The target is a DUF1569 domain-containing protein from Pedobacter.

Target sequence: MKSLFNAKERQEIIDRIASLNEGSEREWGKMSVSQMLLHAQAPIKVGIGELKLHRNLIFMILGPIIKKKLMKEEPFEKNLPTHKSFIVSFDPNLEAEKQNLINLINKFDAQKDSLAIKHPIFGKMSTQQWDVLLWKHTDHHLRQFGV

Starting binder sequence: SDEDELLENAVYAVALAFSGNDDEEKILAFVREYLRRNGFSPEEIERLAAKFAVRYRNIDPYQ

The predicted pose of the binder on its target:
């Protein structure tokens, strides 16, 4: 498993983000490239404490099952659902959201000793589990756009 | 609304947890038990389970 805490592997992710442009075409799903770049920021913001989400009883019951499924080494499946609160319904600025995503990835590494101790869905989270989740989520959406 | 949020969260969590399982009967049995543990009356459980089923069948998961 690659890691956002490894400088070379983090730079590989950053280089893939930097290669995206207005002509980049999705291979599946519904998002434009700009929408994807904003969408990919949300789980990073949760991990570094910049976005708080409400947790409810269904997540306390099903969260551990969901976490186990998503922490496998295999990439995310293309047909995974997206929570309504993370759907982007406008057309954001591509270059701004590229820079925002790159900045958040660097901030994630810089703040690895102070990450959130809980995920609103998955519950208790180690630093390594945050790394696995955020690598896989970012990699998934970069693959969605052929990079 | 509280009801809309309850249903949205339940649909999302169940879709993730039960991905690869198409047994609607088993899924709805779980949902009914979840609602019972959450304090809903039998009448409310049937009403909410029906609304869950409609949302679940119409889920648009791909982003």
């Amino acid at each position: 498993m690659k890691s956002l805490f490894n400088a070379k592997e983090r730079q590989e992710i950053i280089d893939r983000i930097a290669s995206l442009n207005e002509g980049s075409e999705r291979e599946w799903g519904k998002m434009s490239v700009s929408q994807m770049l904003l969408h990919a920021q949300a789980p990073i913001k949760v991990g570094i404490g910049e976005l708080k989400l409400h947790r409810n009883l269904i997540f306390m019951i099903l969260g551990p099952i969901i976490k186990k499924k998503l922490m496998k080494e295999e990439p995310f499946e293309k047909n995974l659902p997206t929570h309504k609160s993370f759907i982007v319904s406008f057309d954001p600025n591509l270059e701004a959201e590229k820079q925002n995503l790159i900045n958040l990835i660097n901030k994630f590494d810089a703040q690895k000793d102070s990450l959130a101790i809980k995920h609103p869905i998955f519950g208790k989270m180690s630093t390594q589990q945050w790394d696995v989740l955020l690598w896989k989520h970012t990699d998934h959406h970069l693959r969605q756009f052929g990079v | 609304s509280d009801e809309d949020e309850l249903l949205e969260n339940a649909v999302y969590a169940v879709a993730l947890a039960f991905s690869g399982n198409d047994d609607e009967e088993k899924i709805l049995a779980f949902v009914r038990e979840y609602l019972r543990r959450n304090g809903f009356s039998p009448e409310e459980i049937e009403r909410l389970a029906a609304k869950f089923a409609v949302r679940y069948r119409n889920i648009d998961p791909y982003q």

However plausible they seem, all structures and binding effects here are computed predictions, not measurements.

Does P61M+Y62L compromise predicted binding relative to the starting binder? No, it roughly matches it. In the binder's tail, P61 rests against target N79, while Y62 only grazes the target. Both new side chains merely brush target K30, suggesting that the proline's contact matters little in this pose. The starting binder remains the working design.

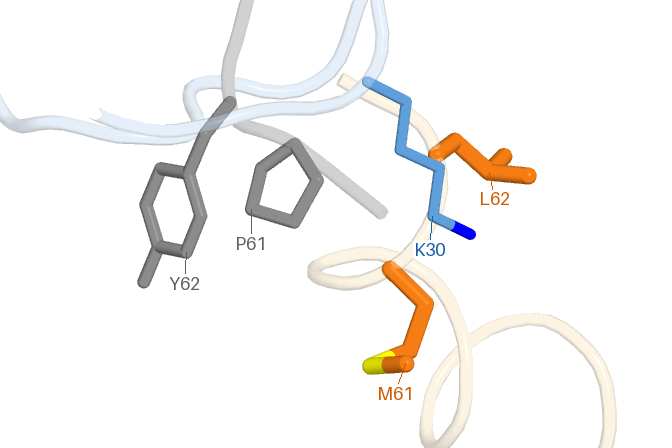
P61M+Y62L near target K30, with the old binder laid onto the new pose, old side chains in gray, new ones in orange and target residues in blue. These views use one predicted model apiece and draw its polar contacts as dashes; the text follows the consensus of the predictions, so the two can differ.

Is predicted binding lost with A10L? No, it's gained. On the binder's first helix, A10 scarcely reaches target I58, whereas leucine packs against it. The longer side chain probably buries more of that hydrophobic surface. A10L joins the working design.

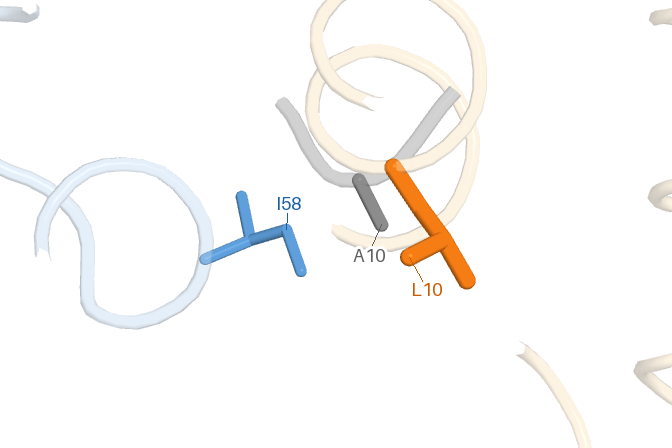
A10L beside target I58.

Does Y12L+S19Q disrupt the binder's modelled association with the target? No, association is essentially unaffected. On the first helix, L12 keeps the tyrosine's contacts with target F59, P81, T82 and H83 but not I121. In the following loop, Q19 packs against target K69, where the serine's backbone made a hydrogen bond. Leucine seems to cover most of what the ring covered, but neither replacement is kept.

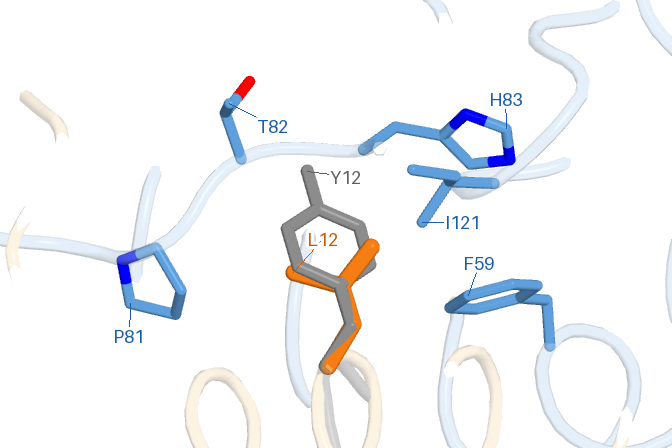
Y12L among target F59, P81, T82, H83 and I121.

Could L10R+Y62L boost affinity for the target? No, it is predicted to reduce binding sharply. Arginine puts a charge where binder L10 met hydrophobic target I58. In the working design, binder Y62 now lies against target M31, H39, T82 and I87 and hydrogen-bonds to the backbone of V88, which a leucine side chain cannot do. Either change could be costly, but the candidate cannot be placed reliably and is dropped.

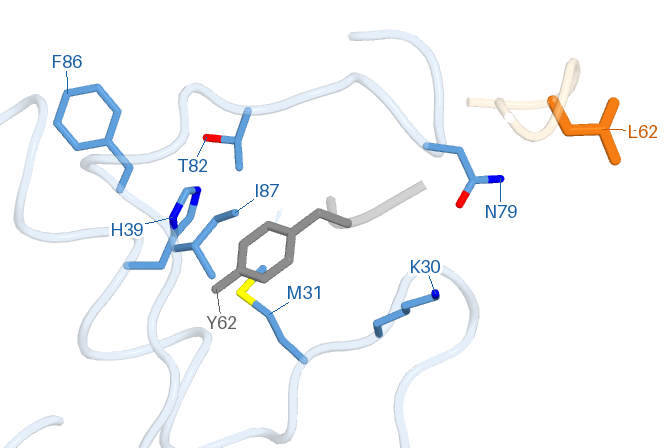
Y62L laid onto the earlier design's pose, near target K30, M31, H39, T82 and I87.

Is the S19W+P61H candidate a stronger binder? No, it is expected to bind about as well. Binder W19 keeps the backbone hydrogen bond to target K69 and spreads over target E77, N79, L80 and P81. Binder H61 gives up the proline's contact with target K30 and bonds to the backbone of N79. The added contact brings no clear advantage, so the working design stands.

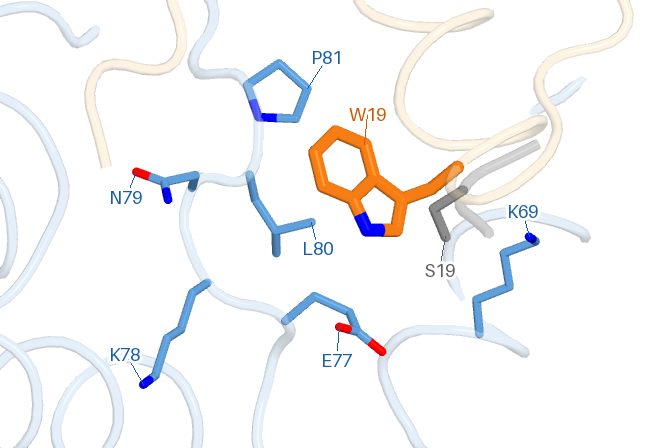
S19W with target K69 and the loop from E77 to P81.

Does Y34T+I59L make the binder hold the target better? No, it is predicted to bind far worse. Y34, on the binder's second helix, covers target L57, I58 and I61, while I59 in its tail meets target P81. Threonine may be too short and polar to replace the ring, but the replacements come together and no trustworthy arrangement of the complex emerges. Both are set aside.

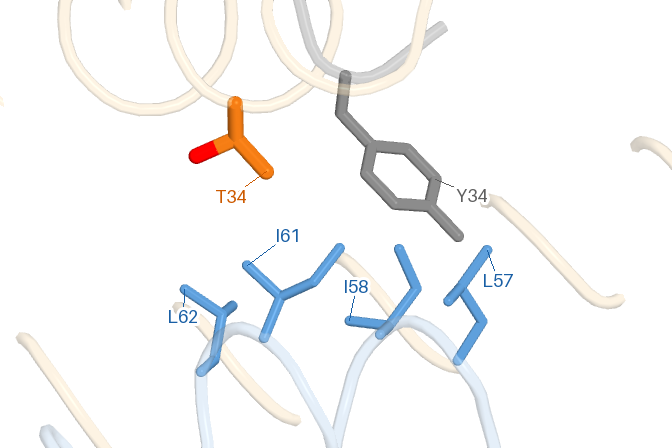
Y34T near target L57, I58, I61 and L62.

Does A17I+N38Q compromise computed binding relative to the working design? No, it's a large improvement. On the first helix, A17 touches target L62 and I66 and bonds through its backbone to K69; I17 instead packs against target I65 and I66. Position 38, on the second helix, only shifts from grazing target L57 to grazing I61. Better hydrophobic burial by isoleucine is plausible, although neither replacement is tested alone. Both are carried forward.

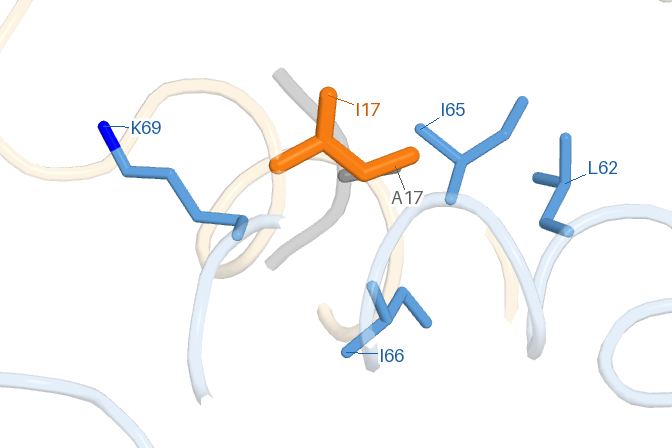
A17I with target L62, I65, I66 and K69.

Is binding lost with Y34F? No, it's predicted to be preserved. Phenylalanine retains the tyrosine's contacts with target I61 and L62 and adds I58. The hydroxyl therefore looks dispensable, with the ring doing the packing. The working design keeps Y34.

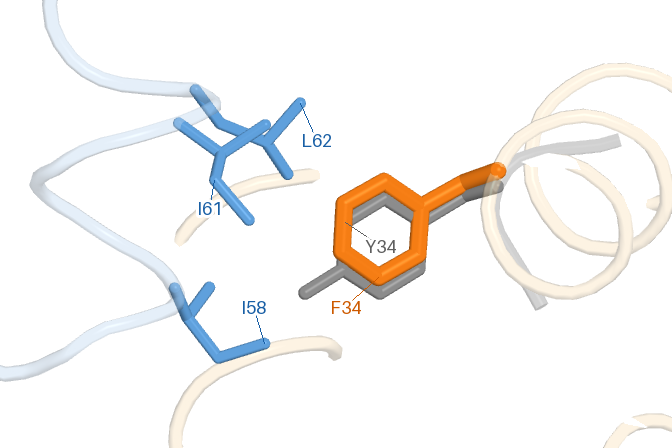
Y34F against target I58, I61 and L62.

Does F30H disrupt the binder's association with the target? Yes, modelled association weakens. F30, on the second helix, rests on target L62, whereas histidine finds no lasting contact. Its smaller, more polar ring probably suits this oily surface less well. F30 stays.

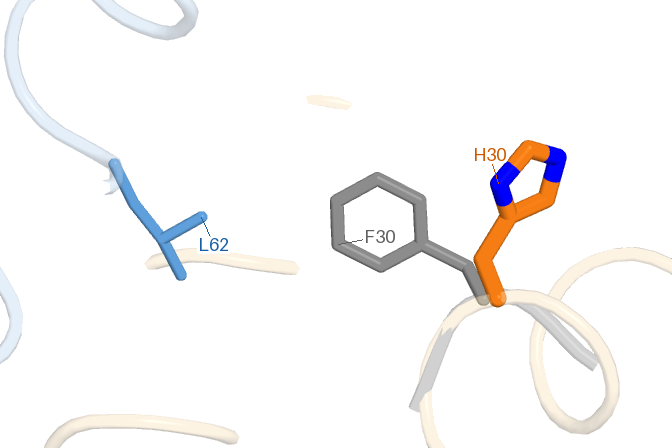
F30H near target L62.

Could Q38L boost the binder's affinity? No, predicted binding falls steeply. Glutamine only skims target I61, and leucine has no stable partner on the target. Some contacts even appear elsewhere, so the interface does not explain the drop. The working design retains Q38.

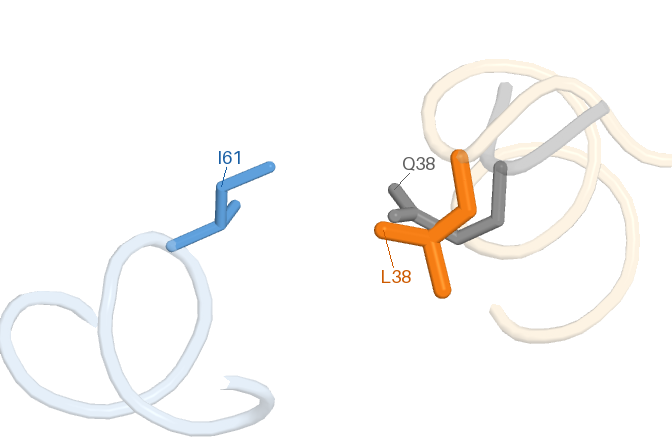
Q38L near target I61.

Is the S19K+P61N candidate a stronger binder? No, it's predicted to be weaker. Binder K19 stays against target E77 but exchanges the serine's backbone bond to K69 for a bond to the backbone of target N79. Position 61 moves from target K30 and N79 to P81 and T82, and binder Y62 loses its backbone bond to target K30. New hydrogen bonds may not repay this rearrangement, and neither replacement is kept.

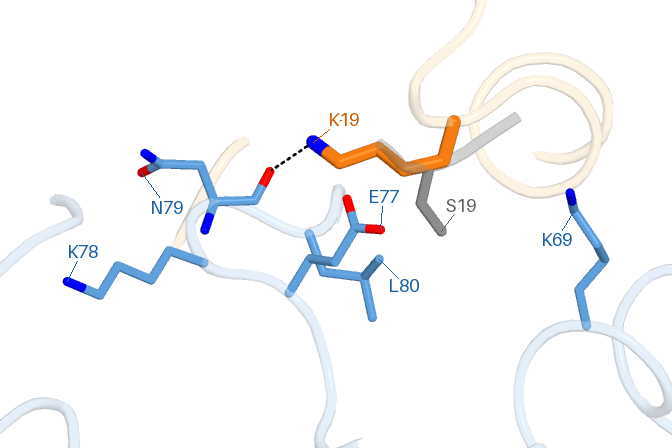
S19K with target K69, E77, K78, N79 and L80.

Does L6Y+Y12L make the binder grip the target better? Yes, computed binding goes up. On the first helix, Y6 lies against target I58 as the leucine did, while L12 again keeps the old contacts apart from target I121. Binder L10 regains its contact with target I58, and binder I17 picks up target L62. The helix may sit more snugly, though neither replacement can take sole credit. Both enter the working design.

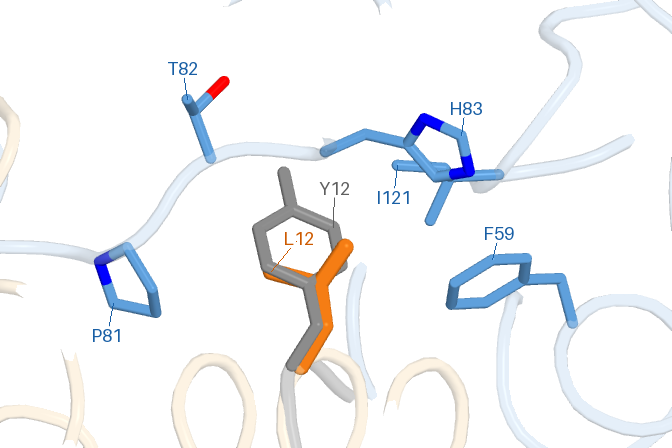
Y12L with target F59, P81, T82, H83 and I121.

Does L16A compromise predicted binding relative to the working design? Yes, it does. Both residues touch target I66 from the first helix, but alanine offers much less hydrophobic surface, which likely accounts for the decline. Binder L12 also loses contact with target F59. L16 is retained.

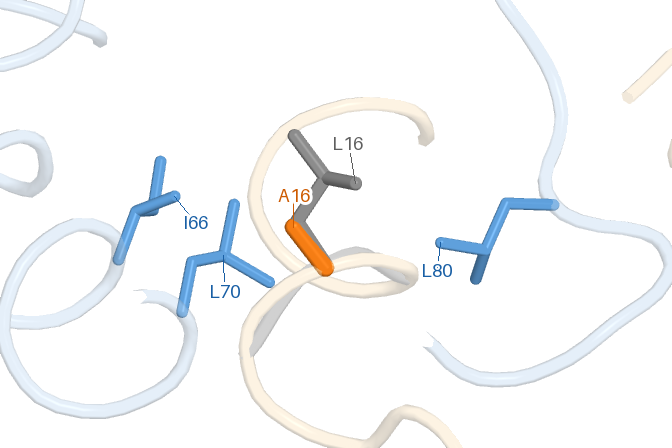
L16A near target I66, L70 and L80.

Is binding lost with L10F+P61Y? Yes, modelled binding declines. Binder F10 meets target L62 instead of I58, and binder Y61 keeps target N79 but lets go of K30. Binder I59 and Y62 also lose contact with target P81 and H39, respectively. Either bulky ring might disturb the fit, and the pair is discarded.

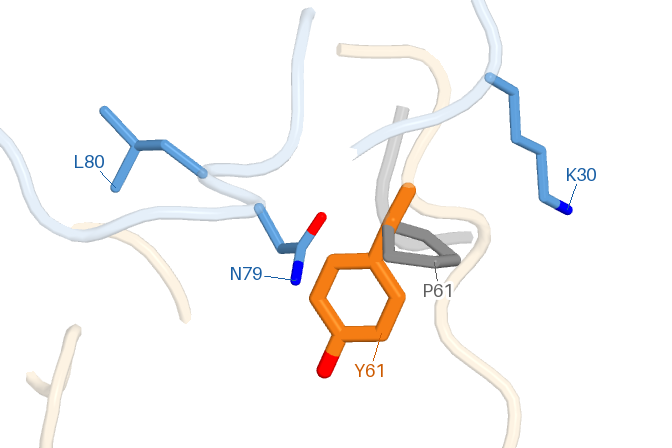
P61Y beside target K30, N79 and L80.

Does D2P+N21D disrupt association with the target? No, predicted association is about the same. Position 2, at the start of the binder's first helix, and position 21, in the loop after it, make no lasting target contact before or after. That probably explains the tolerance. The working design is unchanged.

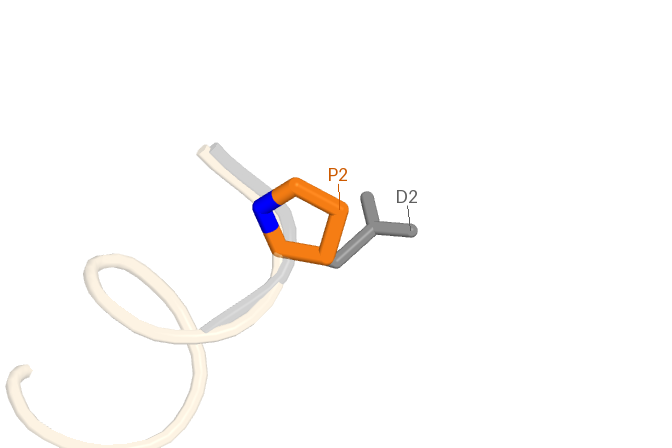
D2P, with no target residue close enough to be drawn.

Could L16K boost affinity for the target? No, it is expected to reduce binding greatly. Lysine still touches target I66 and adds a hydrogen bond to the backbone of target P81, but binder S19 loses its contacts with target K69 and E77. That bond probably cannot offset placing a charge in hydrophobic surroundings. L16 stays.

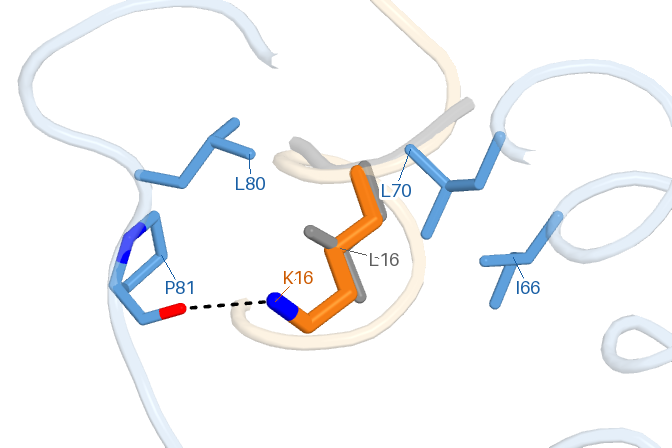
L16K among target I66, L70, L80 and P81.

The best design overall carries L6Y+A10L+Y12L+A17I+N38Q. It has a confidently modelled interface and is predicted to bind far better than the starting binder.

Final sequence: SDEDEYLENLVLAVALIFSGNDDEEKILAFVREYLRRQGFSPEEIERLAAKFAVRYRNIDPYQ

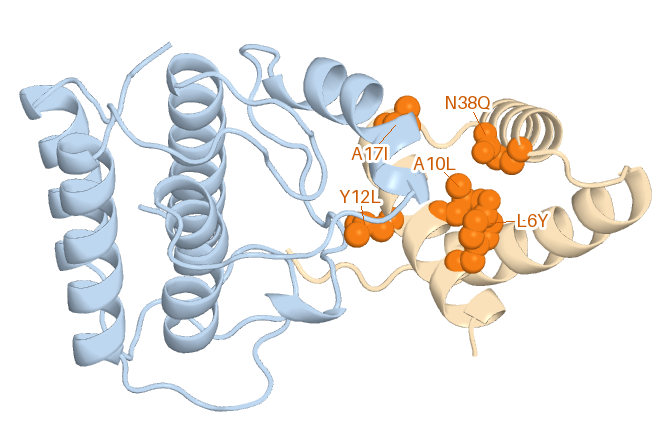
The whole final complex, with the target pale blue, the binder pale orange and side chains that differ from the start as orange spheres.

The predictions favor hydrophobic coverage of the target's helical patch of I58, F59, I61, L62, I65 and I66. On the binder, that means leucine at 10 and 16, phenylalanine at 30, and tyrosine or phenylalanine at 34. I17 is favored together with Q38, and Y6 together with L12, which also reaches the target loop from P81 to H83. The binder's tail supplies a more polar attachment: D60 forms a salt bridge with target K30, while Y62 and Q63 pack and hydrogen-bond around target H39 and T82, though their individual contributions are untested.

The predictions argue against shrinking or charging binder position 16, against histidine at 30 and against leucine at 38. L10R+Y62L, Y34T+I59L, S19K+P61N and L10F+P61Y are disfavored as pairs, and extra contacts from loop positions 19 and 61 bring no predicted gain.